Interviewer: The target is an acylphosphatase from Chloroflexota: MTKSQLEKRLHATVEGQVQGVGFRYFVLEAAQALNLVGWVRNTYRGEVELVAEGAQEQLDRLLRLVQRGPSMSYVANVRVSWEEPTGDYDRFQVVASL

The starting antibody Fv, with its heavy (H:) and light (L:) chains each numbered sequentially, is: VH: QVQLQESGPGLVKPSETLSLTCTVSGGSISSSAYNYGWIRQPPGKGLEWIGSIEDDGSTNYNPSLKSRVTISVDTSKNQFSLKMNSMTAADTAVYYCARVDFVVRLSGDILDYKPSGYWGQGTLVTVSS VL: QSALTQPPSVSGAPGQRVAISCTGSSANIGGGPNVHWYQQLPRTAPKLLIYGNNNRPSGVPDRFSGSQSGTSASLVITGLQPEDEADYFCQSYDLSSKDKVFGTGTKVTVL

The two are predicted to dock like this:
């Protein structure tokens, strides 16, 4: 079995009707099920922002879930940046809004 | 059982500030993925979303009202509140508070998402004279 | 802010089927946002009846169903009961205003 590494860092900002619809908890549950580490938060601009680090395949799955969102949401746009992993996270958490 | 009750003045003078409080009983305000909101309904007309606040203090306001609305939460009193400045006759309405609970459950590999909503009885606010 | 258009009233006898239309535009229902429905019984607060076009919250009878097609949505009540006499509102998200938008409301009368 190839040693698992933090292959990439996904940084995504989700726009639309995405706050007040359980989006952060949707992301938390998905990221934990995919064995990803990082964080998700609301922004004061009405967005949901997340960072996830892990295997490329699992990050791609997370991004597809995020592009769809929970049933009461509407995802108008997802801005994506692929970055080098930092290795700074040991779990996936909902963090304070900024 | 979770219950929500609006309180505040039923009469407000033009140009003054409306201040309403929603008291939550039968459950904690601080402990989960809850969304707390205010909605109004002018007599004989439809519903208008005013705004909401989440557990992390994040607010989302109706853009047409945003400049005069503040929603806040006080976890020690199990309450959230609405302030709306510069009231006019057009703001006469029944004001409702509400809470939405989000349930996200993993069943096997499937994420299951189910919201539940709780509403107060509403309070009529008249802007008069 | 534009409203979604609903018929002002519909009526039916007990046991009958009624349908309530909710007409929007490409700026809302037709642009991708989902439709939600609220029931408002006389002198009470609205409650969530349908979310995400066609999902029922726990406790909502299966005689209530929702659908969406094009720029319109529909709420259907089968087996109409006297307690279904209420106002019904649709709600969506408007891409132009970036805000929630409600329908004009429909009074259901049970004959």
């Amino acid at each position: 079995m190839t040693k698992s590494q933090l292959e990439k860092r996904l940084h995504a900002t989700v726009e639309g009707q995405v706050q007040g619809v359980g989006f952060r908890y949707f992301v938390l549950e998905a990221a934990q099920a995919l064995n990803l580490v990082g964080w998700v938060r609301n922004t004061y601009r009405g967005e949901v922002e997340l960072v996830a680090e892990g295997a490329q395949e699992q990050l791609d799955r997370l991004l597809r879930l995020v592009q769809r969102g929970p049933s009461m949401s509407y995802v108008a746009n997802v801005r994506v940046s692929w970055e080098e992993p930092t290795g700074d996270y040991d779990r996936f958490q909902v963090v304070a809004s900024l | 059982q979770v219950q929500l009750q609006e309180s505040g003045p039923g009469l407000v003078k033009p140009s003054e500030t409306l201040s309403l409080t929603c008291t939550v009983s039968g459950g904690s305000i601080s402990s989960s993925a809850y969304n707390y909101g205010w909605i109004r309904q002018p007599p004989g007309k439809g519903l208008e979303w005013i705004g909401s606040i989440e557990d992390d203090g994040s607010t989302n306001y109706n853009p047409s009202l945003k400049s005069r609305v503040t929603i806040s939460v006080d976890t020690s009193k199990n309450q959230f509140s609405l302030k709306m400045n510069s009231m006019t006759a057009a703001d006469t309405a029944v004001y409702y508070c509400a809470r939405v609970d989000f349930v996200v459950r993993l069943s096997g590999d499937i994420l299951d998402y189910k919201p539940s909503g709780y509403w107060g009885q509403g309070t009529l606010v008249t802007v008069s004279s | 802010q534009s409203a979604l258009t609903q018929p002002p009233s519909v009526s039916g006898a007990p046991g009958q089927r009624v349908a309530i239309s909710c007409t929007g535009s490409s700026a809302n229902i037709g642009g991708g946002p989902n439709v939600h429905w609220y029931q408002q019984l006389p002198r009470t607060a609205p409650k969530l009846l349908i979310y995400g076009n066609n999902n029922r919250p726990s406790g909502v009878p299966d005689r209530f169903s929702g659908s969406q097609s094009g720029t319109s949505a529909s709420l259907v009540i089968t087996g109409l009961q006297p307690e279904d006499e209420a106002d019904y509102f649709c709600q969506s998200y408007d891409l132009s205003s970036k805000d929630k938008v409600f329908g004009t409301g429909t009074k259901v009368t049970v004959l």

Designer: Every structure and binding effect here is a model's prediction, with no laboratory measurement behind it.

Interviewer: In round one, how does H:S32D + H:Y113K alter predicted recognition?

Designer: It worsens sharply. H:S32 only grazes the target's Y25, but H:Y113, in CDR-H3, hydrogen-bonds to the V21 backbone and rests against P70, S71 and M72. The variant has no reliable pose. Lysine probably cannot replace a ring bridging two target loops, though the aspartate may share the blame.

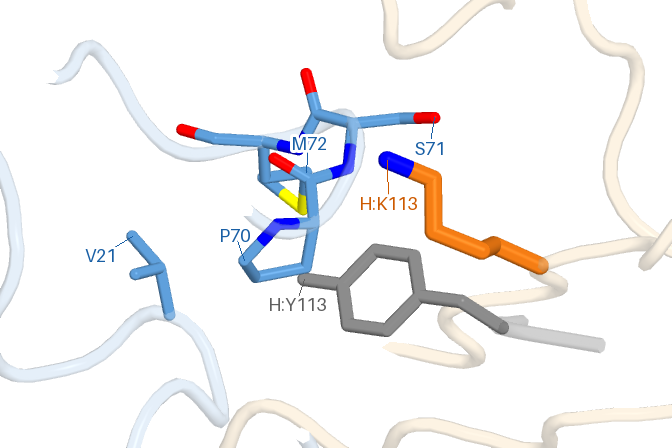
H:Y113K on the earlier pose near V21, P70, S71 and M72, with the old side chain gray, the new one orange and target residues blue. Throughout, dashed lines are the polar contacts of just the one model drawn; the text counts only contacts that most of the models share.

Interviewer: Is L:P33A + L:Y93R expected to increase affinity?

Designer: No, little change is expected. Alanine gives up the proline's contact with Y74. Arginine trades the tyrosine's packing on G16, Q17 and Y74 for packing and a backbone hydrogen bond at S71. The pose shifts, costing heavy-chain contacts with G20 and N42 but adding others with R24, Y25 and M72. These may roughly cancel, and the starting design remains the running best.

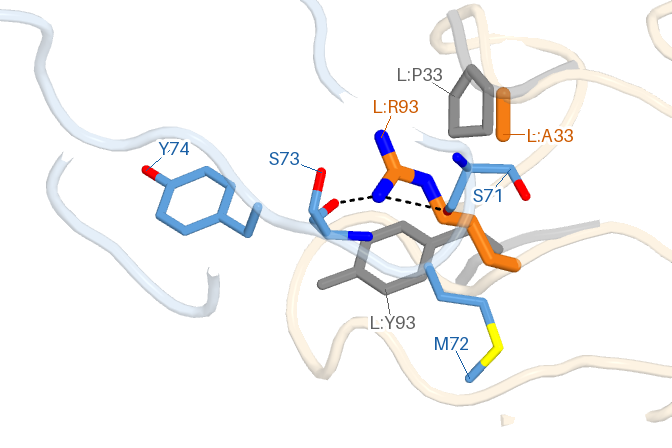
L:Y93R + L:P33A near S71, M72, S73 and Y74, with the old binder laid onto the new pose.

Interviewer: In the model, does L:Y93F alone tighten or loosen the complex?

Designer: It loosens it. The ring that lies against G16, Q17 and Y74 is retained, yet the placement becomes uncertain. Perhaps this site favors a polar tip, which tyrosine and arginine both have, but the tyrosine shows no hydrogen bond to the target to support that.

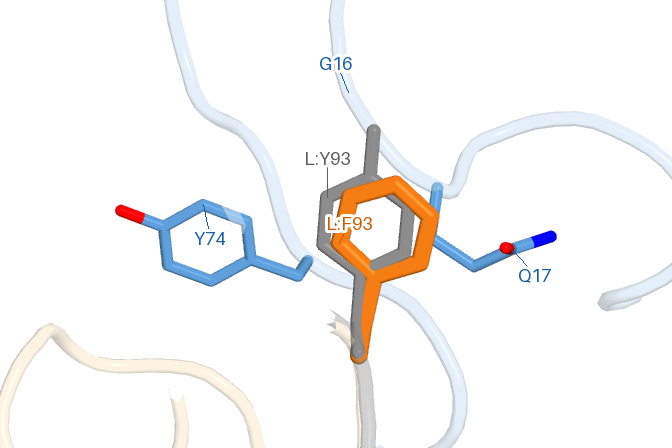
L:Y93F on the earlier pose, beside G16, Q17 and Y74.

Interviewer: What's the predicted verdict on L:P33G?

Designer: Unfavorable: weaker binding. Proline packs against Y74, and with glycine no clear pose emerges. Glycine removes that surface and may make CDR-L1 too flexible. Alanine was tolerated here, though only alongside L:Y93R in a shifted pose.

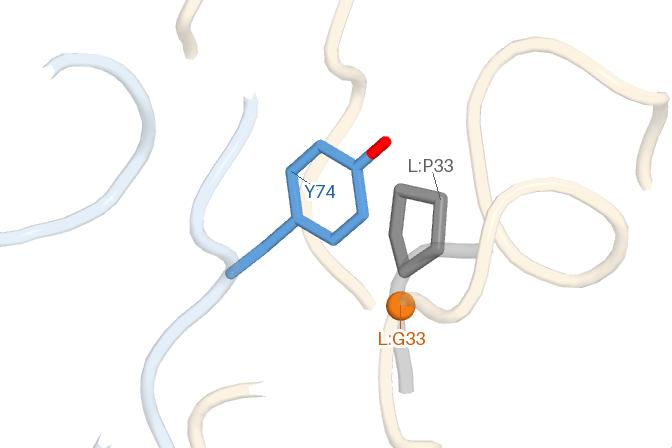
L:P33G on the earlier pose, beside Y74.

Interviewer: What does H:N35R + H:F102H do to modelled recognition?

Designer: It becomes much worse. H:N35 touches G20 and H:F102 covers G20, V21 and G22, and the variant cannot be placed with confidence. Glycines let a partner approach closely, so a long arginine may not fit, and histidine offers less hydrophobic cover. Either could be responsible.

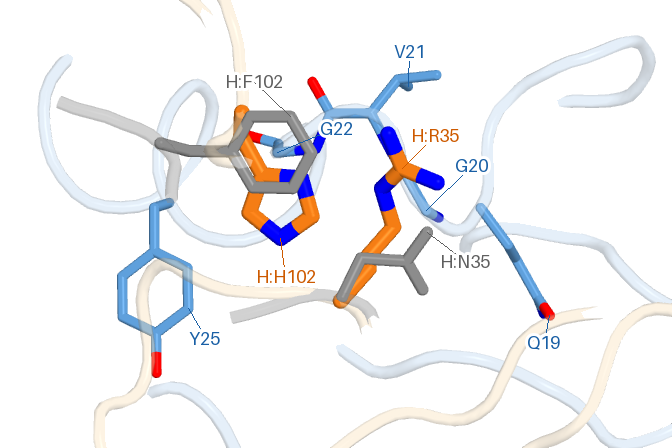
H:F102H + H:N35R on the earlier pose, near Q19, G20, V21, G22 and Y25.

Interviewer: Should we expect higher affinity from H:D55P + H:V104P?

Designer: No, a large decrease is expected. H:D55 forms a salt bridge with R24 and a hydrogen bond with Y25, while H:V104 leans on E29 in the same target helix. The new contacts are uncertain, but proline cannot supply the charge, and either proline could distort its loop.

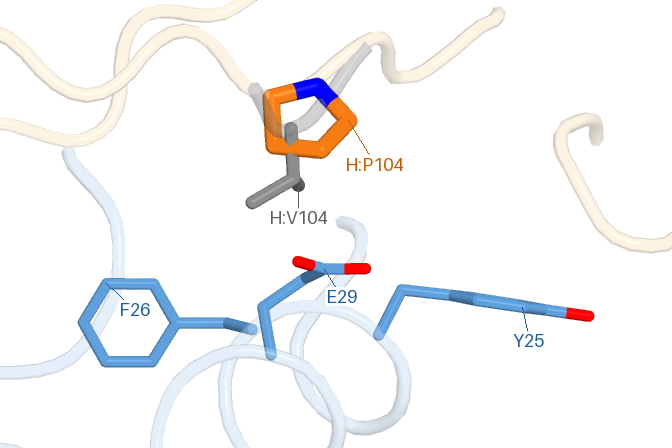
H:V104P on the earlier pose, near Y25, F26 and E29.

Interviewer: Is the modelled complex tighter or looser with H:S58F + H:Y113R?

Designer: Looser, with no dependable pose. The small H:S58 sits against N42, where phenylalanine may be too bulky. Arginine, like lysine earlier, replaces the ring spanning V21 and P70 to M72 with a flexible, charged chain. That suggests the tyrosine matters, although neither replacement is tested alone.

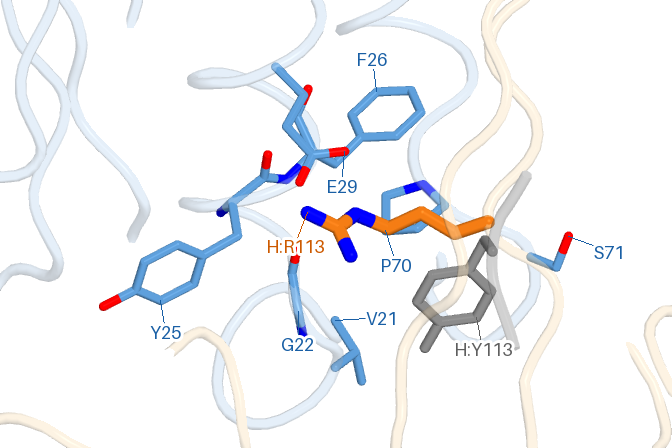
H:Y113R near V21, G22, Y25, F26, E29, P70 and S71.

Interviewer: What's the computed verdict on H:L111V + L:L95F?

Designer: Unfavorable: much weaker binding. H:L111 lies against E29 and A30, and L:L95 against Y74. The model finds no convincing arrangement afterward. Both positions stay hydrophobic, so shape is the likely problem: valine may fall short of the helix, or phenylalanine may crowd Y74.

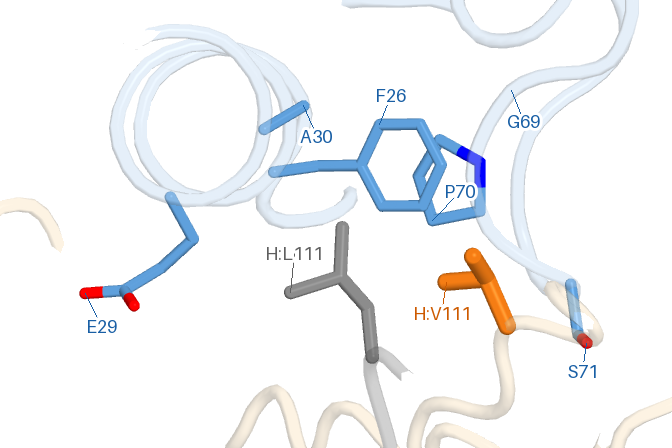
H:L111V on the earlier pose, near F26, E29, A30 and P70.

Interviewer: How does H:E54D + H:D56S change predicted recognition?

Designer: It deteriorates greatly. Both original CDR-H2 acids form salt bridges with R24 and hydrogen bonds with N42, and H:E54 also bonds to the G20 backbone. The variant's pose is unresolved. Aspartate shortens one side chain and serine removes the other's charge, which plausibly unravels this network.

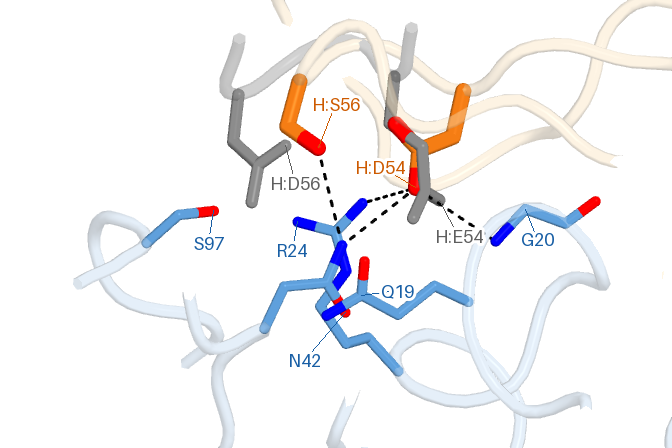
H:E54D + H:D56S near Q19, G20, R24 and N42.

Interviewer: Is H:S58W + L:L95W expected to raise affinity?

Designer: No, a steep drop is expected. Tryptophans replace the serine against N42 and the leucine against Y74, leaving no trustworthy pose. Phenylalanine at either position also belonged to a losing pair, so both sites may lack room for rings.

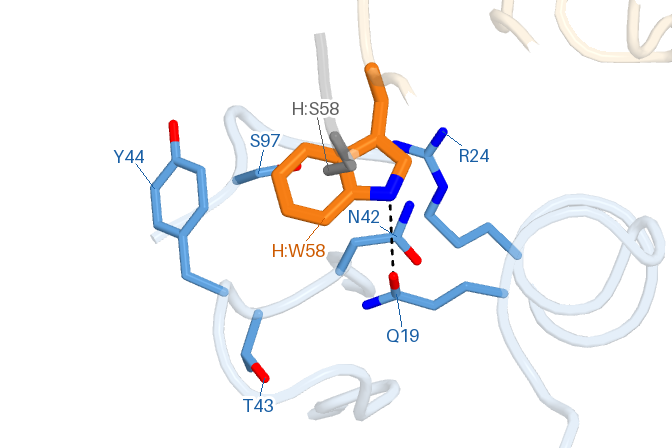
H:S58W near Q19, R24, N42 and Y44.

Interviewer: Does H:N35H + L:Y51V tighten or loosen the computed complex?

Designer: It loosens it. H:N35 meets G20, and the framework residue L:Y51 lies against S71 and M72. Where their replacements sit is unclear. Histidine may crowd the glycine, or valine may leave M72 less covered. The running best is still the starting design.

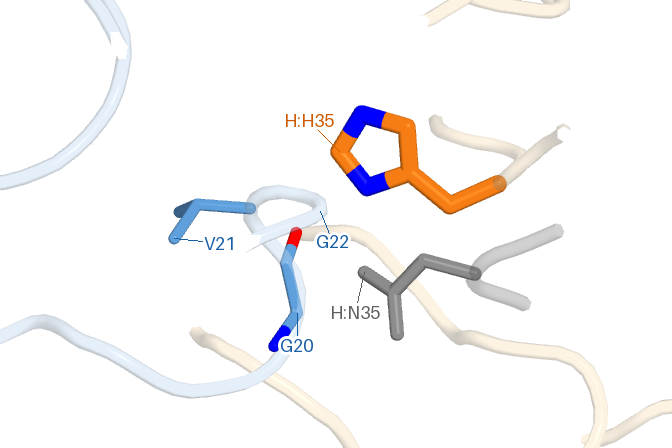
H:N35H near G20, V21 and G22.

Interviewer: What's the predicted verdict on H:Y36L?

Designer: Favorable: much stronger binding, and it becomes the running best. Neither tyrosine nor leucine at this CDR-H1 position makes steady contact with the target, and the hydrogen bond from the L:G31 backbone to Y74 actually disappears. The contacts don't explain the gain. Leucine might settle the antibody's own loops, but that is conjecture.

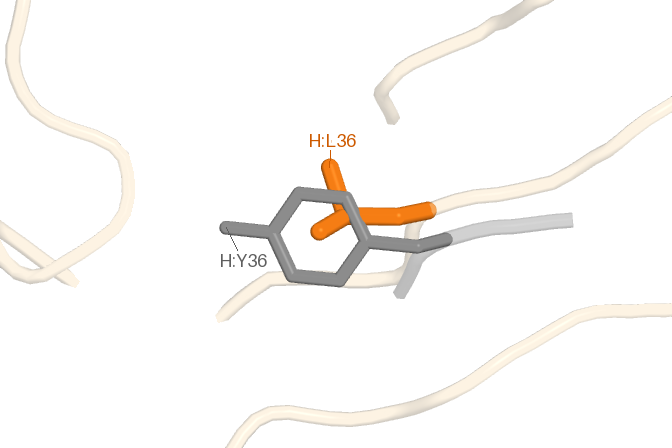
H:Y36L, with no target residue close enough to draw.

Interviewer: On that background, how does H:S58N + H:F102L alter modelled recognition?

Designer: It worsens greatly, so neither is kept. H:S58, which now hydrogen-bonds to N42, becomes an asparagine that bonds to Q19 instead. Leucine touches only G22, where phenylalanine covers G20 through G22. The L:G31 bond returns and the H:L111 backbone gains one to R68, but these apparently cannot offset the losses.

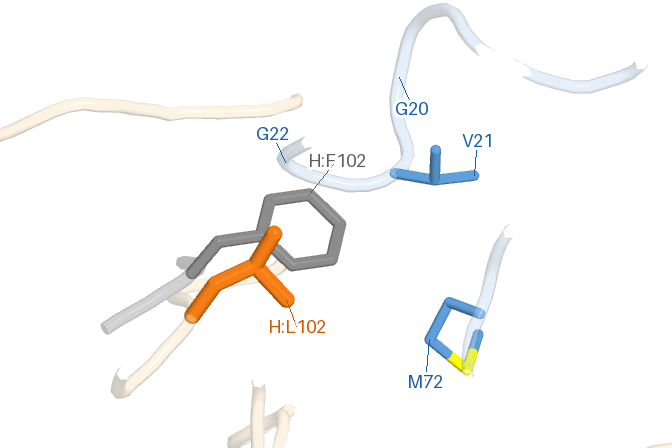
H:F102L near G20, V21, G22 and M72.

Interviewer: Is H:S58T + H:L106F expected to increase affinity?

Designer: Yes, an increase is expected, and both join the running best. Threonine keeps serine's hydrogen bond and packing with N42 while adding a methyl group. Phenylalanine rests on A33 as leucine does, although this position's backbone bond to E29 is lost, as is H:L111's contact with E29. Slightly fuller packing could explain the gain, but neither mutation can be credited alone.

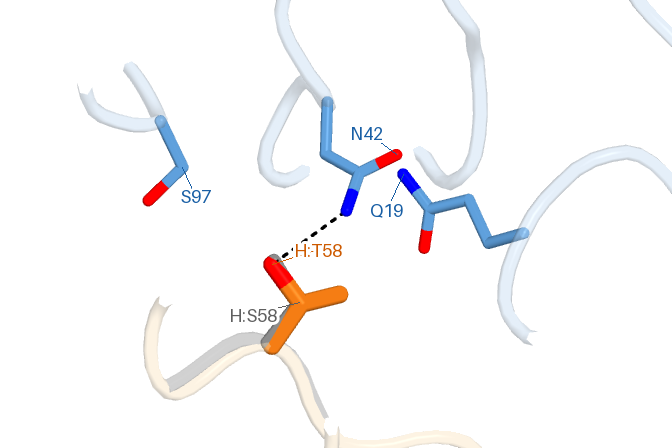
H:S58T near Q19, N42 and S97.

Interviewer: In the model, does H:G117A + L:D99N tighten or loosen the complex?

Designer: It tightens it, and both are carried forward. Neither position steadily touches the target before or after, so direct contacts offer no explanation. Alanine could stiffen CDR-H3, or removing a charge could help CDR-L3.

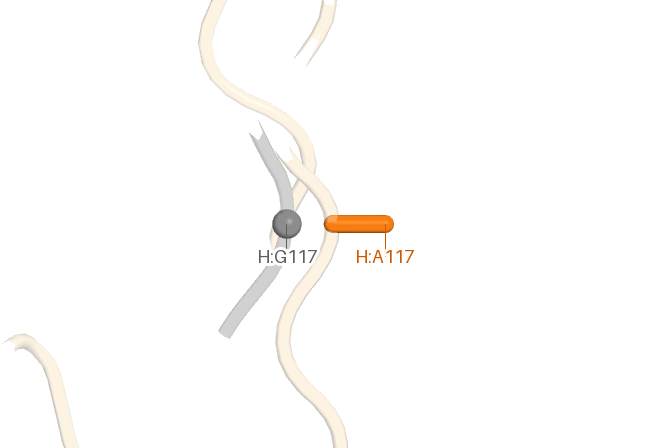
H:G117A, with no target residue close enough to draw.

Interviewer: Which design is best overall?

Designer: The one carrying H:Y36L + H:S58T + H:L106F + H:G117A + L:D99N. It is predicted to bind far better than the start, with a confidently modelled interface. Its sequence is: VH: QVQLQESGPGLVKPSETLSLTCTVSGGSISSSAYNLGWIRQPPGKGLEWIGSIEDDGTTNYNPSLKSRVTISVDTSKNQFSLKMNSMTAADTAVYYCARVDFVVRFSGDILDYKPSAYWGQGTLVTVSS VL: QSALTQPPSVSGAPGQRVAISCTGSSANIGGGPNVHWYQQLPRTAPKLLIYGNNNRPSGVPDRFSGSQSGTSASLVITGLQPEDEADYFCQSYDLSSKNKVFGTGTKVTVL

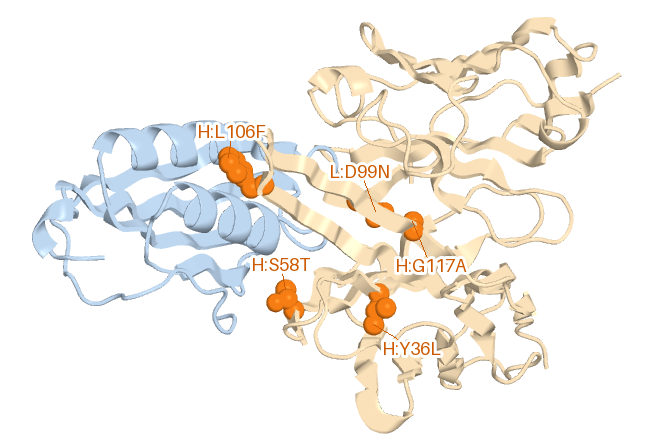
The whole final complex, with the target pale blue, the binder pale orange and side chains that differ from the start as orange spheres.

Interviewer: What does this target want from a binder?

Designer: The predictions favor acids at H:E54, H:D55 and H:D56 around R24, and a small hydroxyl side chain at H:T58 for N42. Over the G20 loop they favor compact H:N35 and aromatic H:F102, with H:Y113 bridging V21 and P70 to M72. Hydrophobic H:V104, H:F106 and H:L111 line the helix from Y25 to A33. In the light chain, L:Y51 covers M72, L:P33 and L:L95 meet Y74, and L:Y93 lies against Q17.

They disfavor trimming the acids, putting prolines in the heavy-chain contact loops, swapping H:Y113 for a positive charge, and adding rings at H:58 or L:95, although all that evidence comes from paired mutations. L:Y93F and L:P33G each weaken predicted binding alone. The predictions favor preserving the existing contacts while refining the positions around them, including ones like H:36 that make no steady contact with the target.